# Fitting an antibody to a cyanobacterial copper-binding protein

How do antibody loops grip a surface where bare backbone, oily side chains and charged groups lie side by side? Burying the oily parts pays, but any polar group buried with them gives up water and needs a new partner. We face this problem on a copper-binding protein from Nostocales, possibly one domain of it. Nothing here is measured in a lab: every structure and outcome is computed.

Our target: MTAHEMAFRMSQSSVSPGKVDFLVTNTSEIPHEMAVIKTDLPVSKLPVINNGQLDKQKAGTLVGEINVSELKTGATKLLSLDLTPGNYLIISNLPGQFQAGMITQFTVK

Our starting antibody Fv: VH: QVQLVQSGGGVVQPRRSLRLSCAASGFTFEYYSMHWVRQAPGKGLEWVAVIQRYVGLKYYADSVKGRFTVSRDNSKNTLYLQMNSLRAEDTSVYYCARLYTGFESLLDDEEPSDTWGQGTLVTVSS VL: QPVLTQPPSASGSPGQRVTISCSGSSSKILSTSVNWYQQLPGTAPKLLIYSNSNRPSGVPDRFSGSKSGTSASLAISGLQSEDEAVYYCAALDLSGSVRLVFGGGTKLTVL

Numbering is sequential along each chain. Antibody residues carry VH or VL, and all others belong to the target. We compare each design with the current lead, initially this Fv.

## 1. VH position 105

We begin in CDR-H3, with S to I at VH position 105. Binding-wise, the prediction is an improvement. Serine hydrogen-bonds to T104 and the I103 backbone, whereas isoleucine packs against F8, I90, M102, I103 and T104. Covering this largely nonpolar patch probably outweighs the lost bonds. This becomes the current lead.

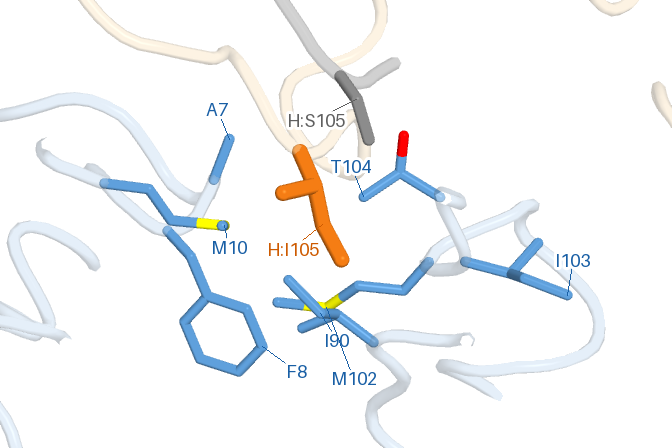
S to I at VH position 105 near F8, I90 and M102, with the old side chain gray, the new one orange and target residues blue. These views use one predicted model apiece and draw its polar contacts as dashes; the discussion ignores those that don't recur across predictions.

## 2. VL position 53

Basically, S to F at VL position 53 leaves predicted binding where it is. This CDR-L2 serine only grazes T2 and A3, and the ring finds no lasting partner. We keep the current lead.

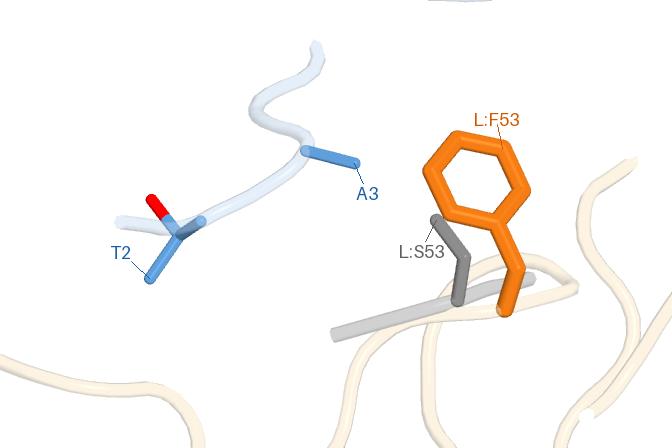
S to F at VL position 53, with T2 and A3.

## 3. VL position 51

With S to L at VL position 51, the antibody is expected to track the current lead closely. Serine rests against E5, while leucine makes no consistent contact. CDR-H3 also loses backbone bonds to A7, F8 and M10, apparently at little cost. We leave this mutation behind.

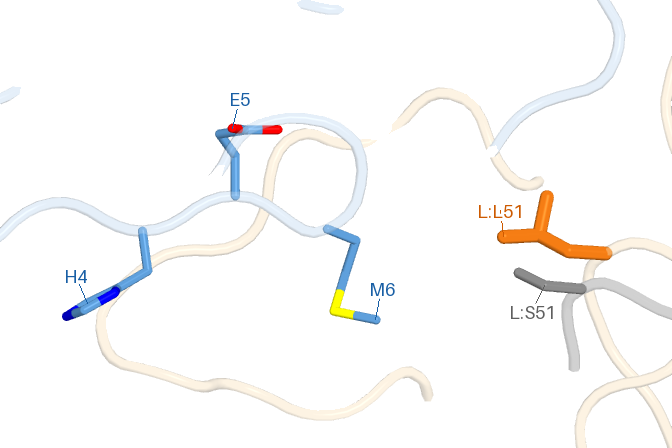
S to L at VL position 51, with H4, E5 and M6.

## 4. VH position 104

Next comes E to T at VH position 104, and the computed verdict is detrimental. Glutamate skims A7 and F8, and threonine skims M6, G101 and M102, so direct contacts explain little. Threonine branches close to the backbone and may disturb the loop. Glutamate stays.

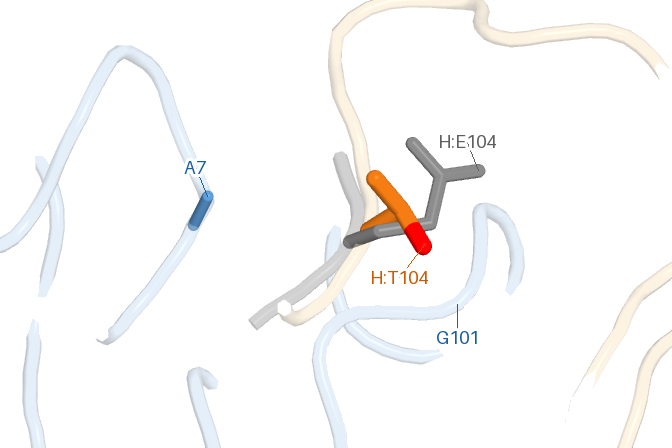
E to T at VH position 104, with A7 and G101.

## 5. VH positions 103 and 108

If we apply F to Y at VH position 103 and D to G at VH position 108, predicted binding goes down. Tyrosine keeps phenylalanine's contacts with I30, Q97, A100 and M102 but loses M6. Glycine keeps aspartate's backbone bond to M10 but loses S11 and Q12. Either mutation could be responsible, and we take neither.

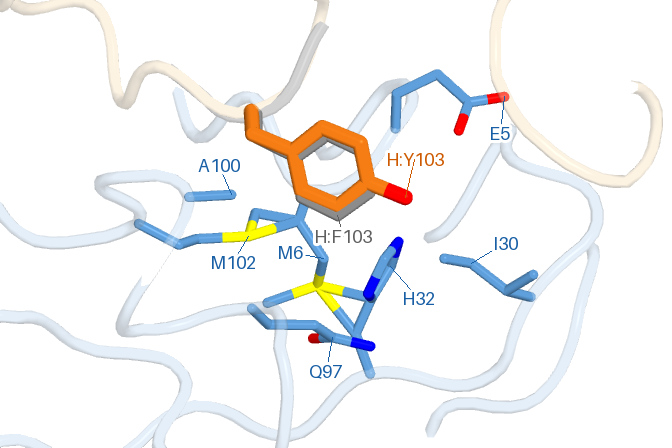
F to Y at VH position 103, with M6, I30, Q97, A100 and M102.

## 6. VH position 102

For G to I at VH position 102, modelled binding is severely impaired. Glycine makes a backbone hydrogen bond with A7, but with isoleucine the complex cannot be placed reliably. Designs 2 and 3 lose that bond harmlessly, so crowding or backbone strain is the likelier cause. Glycine stays.

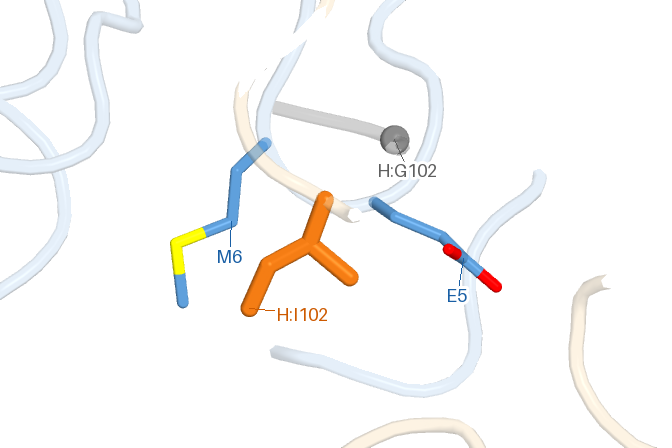
G to I at VH position 102, with E5 and M6.

## 7. VL position 94

L to S at VL position 94 pushes predicted binding sharply downward. This CDR-L3 leucine lies against G96, and with serine no dependable binding arrangement emerges. That contact hardly explains so large an effect; perhaps leucine also supports the surrounding loops. We retain it.

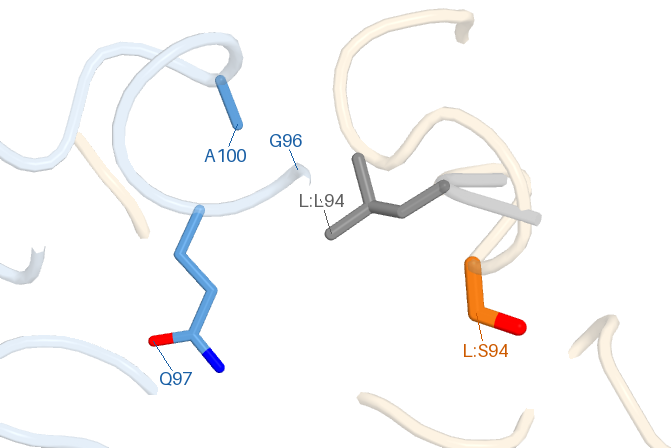
L to S at VL position 94, laid onto the earlier design's pose, with G96, Q97 and A100.

## 8. VH positions 31 and 108

Carrying Y to D at VH position 31 and D to Y at VH position 108, the antibody is expected to outbind the current lead. In CDR-H1, an unengaged tyrosine gives way to an aspartate that hydrogen-bonds to Q105, whose amide suits a carboxylate. The new VH Y108 gives up aspartate's bonds to M10 and Q12, packs along M10, Q12 and S13, and bonds to the S13 backbone. We cannot divide the credit, and both enter the current lead.

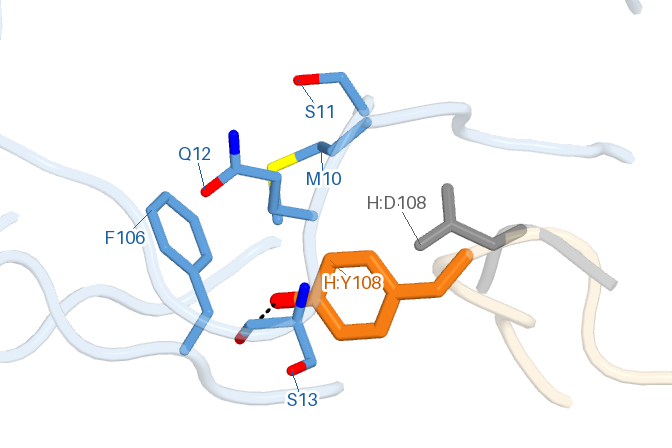
D to Y at VH position 108, with M10, S11, Q12 and S13.

## 9. VH position 104 and VL position 33

We pair E to Q at VH position 104 with S to Y at VL position 33; the computed verdict is inconsequential. Glutamine brushes H4, G101 and M102, where glutamate has no stable partner. In CDR-L1, tyrosine replaces serine's hydrogen bond to E5 with bonds to S28 and H32, and packs against these three and I30. More contacts need not mean better predicted binding, and we adopt neither mutation.

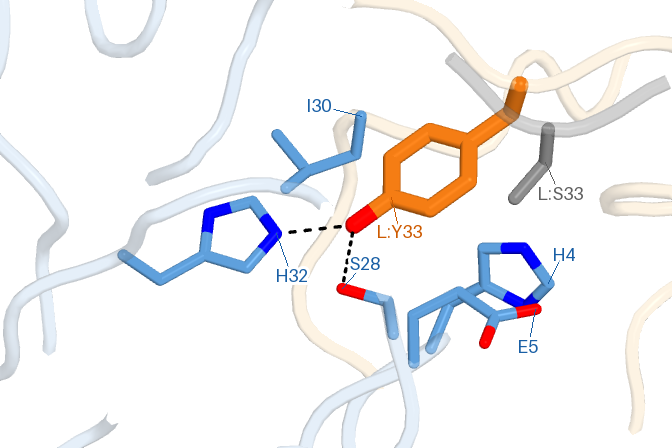
S to Y at VL position 33, with E5, S28, I30 and H32.

## 10. VH position 108

If we make Y to G at VH position 108, predicted binding stays flat. The contacts with M10, Q12 and S13 vanish, leaving a faint touch on R9. The ring thus seems dispensable, which hints that design 8 owes more to VH D31, although we never see that mutation alone. The current lead keeps its tyrosine.

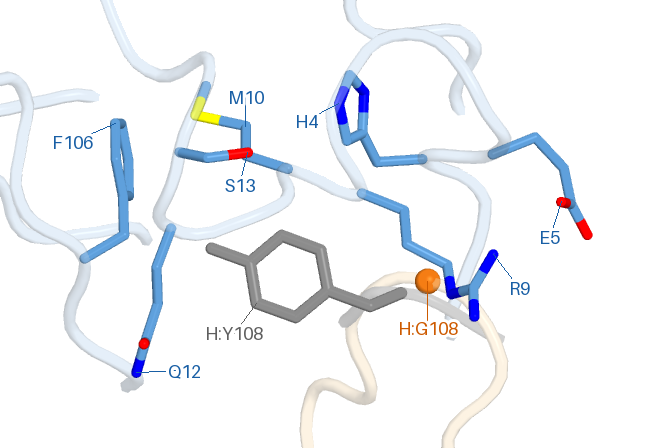
Y to G at VH position 108, with R9, M10, Q12 and S13.

## 11. VH position 54

With Y to A at VH position 54, modelled binding is badly impaired. This CDR-H2 tyrosine spreads across V43, I103, T104 and Q105, while alanine scarcely reaches V43. A broad ring probably shields this surface from water as a methyl group cannot. Tyrosine stays.

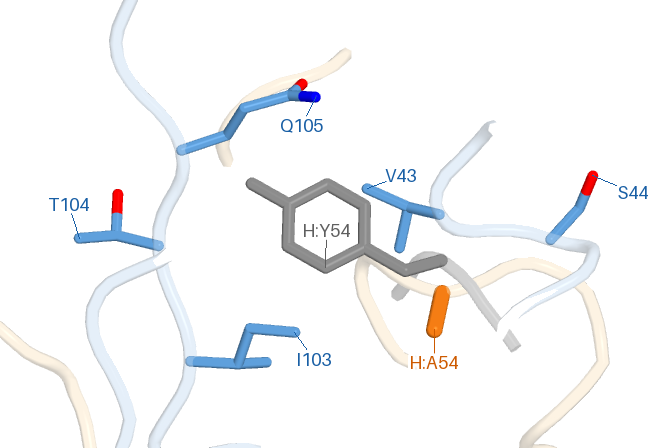
Y to A at VH position 54, with V43, I103, T104 and Q105.

## 12. VH position 105

I to S at VH position 105 pushes predicted binding downward. Packing against F8, I90, I91, M102, I103 and T104 gives way to a hydrogen bond with T104, and the antibody shifts on the target. This mirrors design 1 and strengthens the case for a hydrophobic side chain. We keep isoleucine.

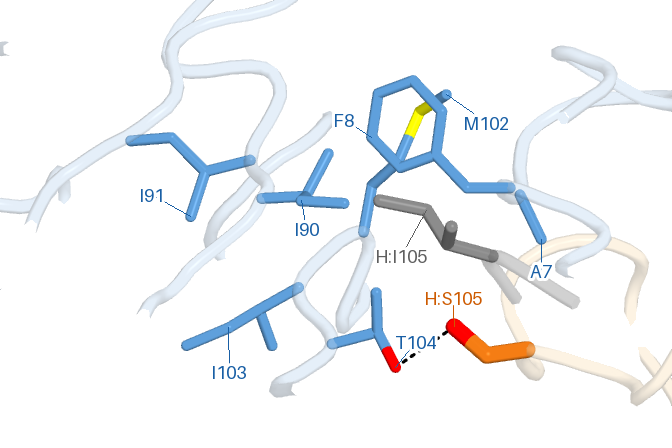
I to S at VH position 105, with F8, I90, I91 and M102.

## 13. VH position 102 and VL position 30

With G to P at VH position 102 and L to A at VL position 30, the antibody is expected to underperform the current lead. Before and after, these positions merely graze E5 and E29, respectively. Elsewhere, VH V55 loses V48, and VH F103 exchanges Q97 for M102. Proline may restrict a backbone that needs glycine's freedom, but the alanine could also contribute. We drop both.

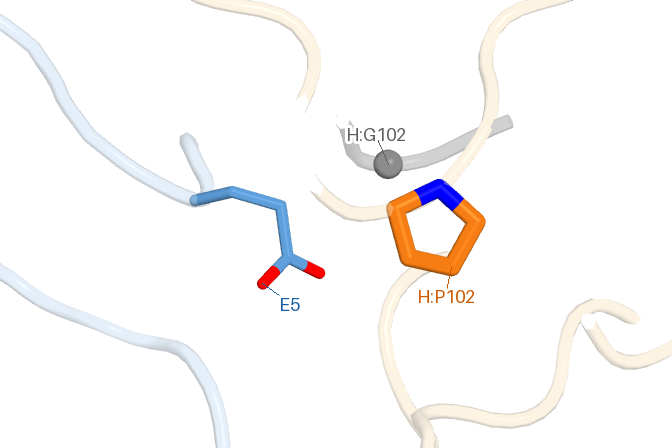
G to P at VH position 102, with E5.

## 14. VL position 31

For S to E at VL position 31, the computed verdict is neutral. Both side chains sit at the fringe of E29 and I30, where the added charge probably remains in water. VL K67 loses its packing on E29 without evident penalty. The current lead stands.

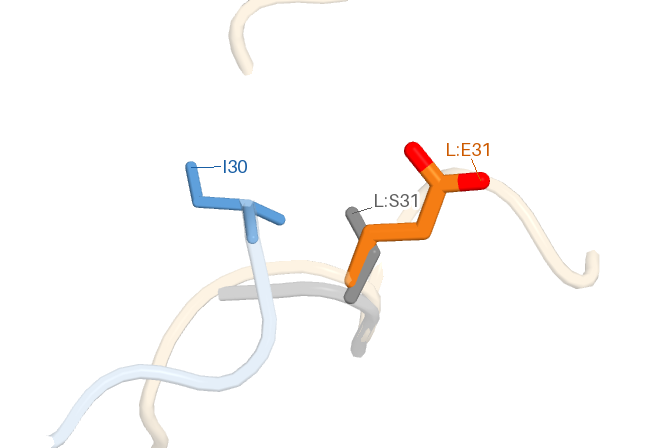
S to E at VL position 31, with I30.

## 15. VH positions 57 and 103

If we combine L to Y at VH position 57 with F to E at VH position 103, predicted binding falls steeply. Tyrosine keeps leucine's contacts with G52 and Q99, adding F98 and a bond to the G52 backbone. Glutamate abandons I30, Q97 and A100 and packs only on M102, while VH V55 loses L46 and V48. A charge in the ring's largely nonpolar niche is a plausible cause, but the pairing leaves that unproven. We take neither.

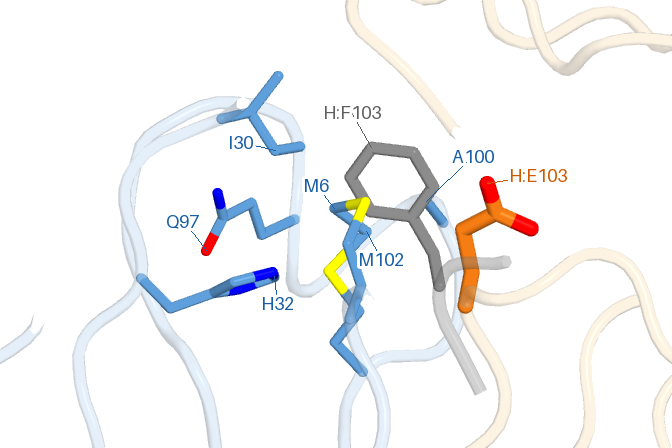
F to E at VH position 103, with I30, Q97, A100 and M102.

## 16. VH position 106

With L to G at VH position 106, modelled binding is improved. Leucine hardly meets F8, whereas glycine forms backbone-to-backbone hydrogen bonds with both M6 and F8. Removing the side chain likely lets the loop lie against this strand. Nearby, VH Y100 gains H4, and VH Y108 leaves Q12 and S13 and reaches T2. This becomes the current lead.

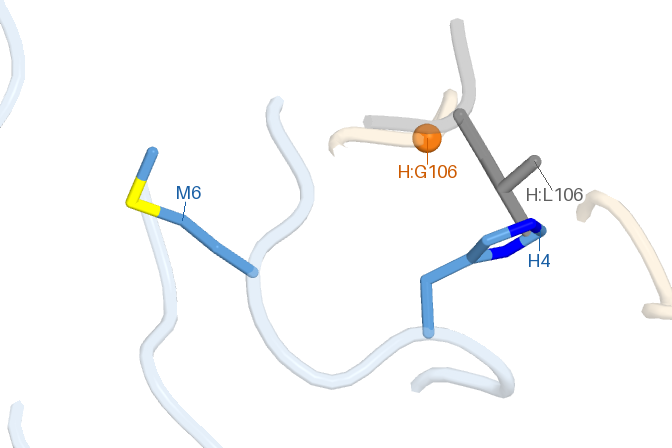
L to G at VH position 106, with H4 and M6.

## 17. VH position 104

On its own, E to Q at VH position 104 barely moves predicted binding. Glutamate only skirts H4, E5 and M6; glutamine gains backbone bonds with E5 and M6, but VH Y100 loses its bond to E5. Charge seems unimportant here, with either long side chain tolerated where threonine is not. We keep glutamate.

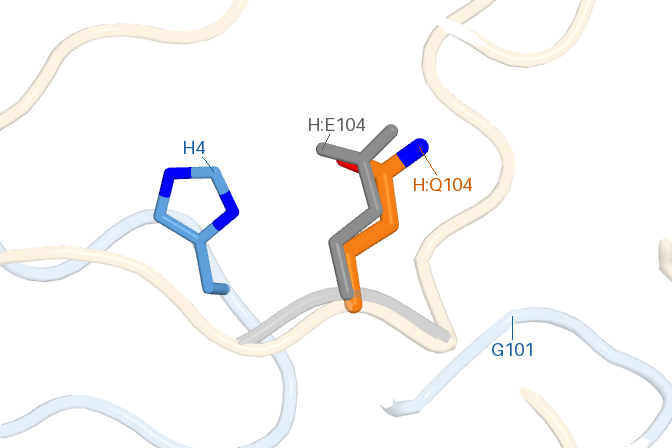
E to Q at VH position 104, with H4 and G101.

## What this target wants

The best overall is design 16, predicted to bind far better than the start, with a confidently modelled interface. It carries four VH mutations: Y to D at position 31, S to I at position 105, L to G at position 106 and D to Y at position 108.

Its sequence: VH: QVQLVQSGGGVVQPRRSLRLSCAASGFTFEDYSMHWVRQAPGKGLEWVAVIQRYVGLKYYADSVKGRFTVSRDNSKNTLYLQMNSLRAEDTSVYYCARLYTGFEIGLYDEEPSDTWGQGTLVTVSS VL: QPVLTQPPSASGSPGQRVTISCSGSSSKILSTSVNWYQQLPGTAPKLLIYSNSNRPSGVPDRFSGSKSGTSASLAISGLQSEDEAVYYCAALDLSGSVRLVFGGGTKLTVL

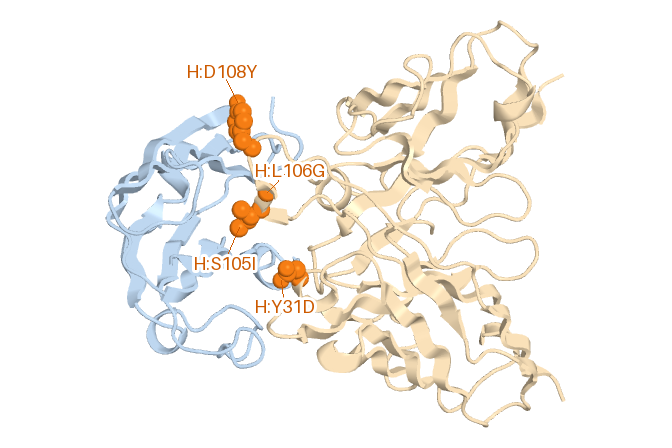
The whole final complex, with the target pale blue, the antibody pale orange and side chains that differ from the start as orange spheres.

The predictions favor a hydrophobic center with close backbone pairing beside it. VH position 105 wants a nonpolar side chain like isoleucine against F8, I90 and M102, and VH position 106 does better with glycine, bonding to M6 and F8. VH position 54 wants a broad side chain like tyrosine over V43 and I103. They also favor keeping VH G102 and VL L94 and, on evidence from paired mutations only, VH F103 against I30 and A100 and VH D31 beside Q105.

They disfavor shrinking VH Y54, VH I105 or VL L94, adding bulk at VH position 102, and placing threonine at VH position 104. Larger side chains at VL positions 31, 33, 51 and 53 bring no predicted gain, so the predictions favor securing the hydrophobic center and the neighboring strand before adding contacts at the rim.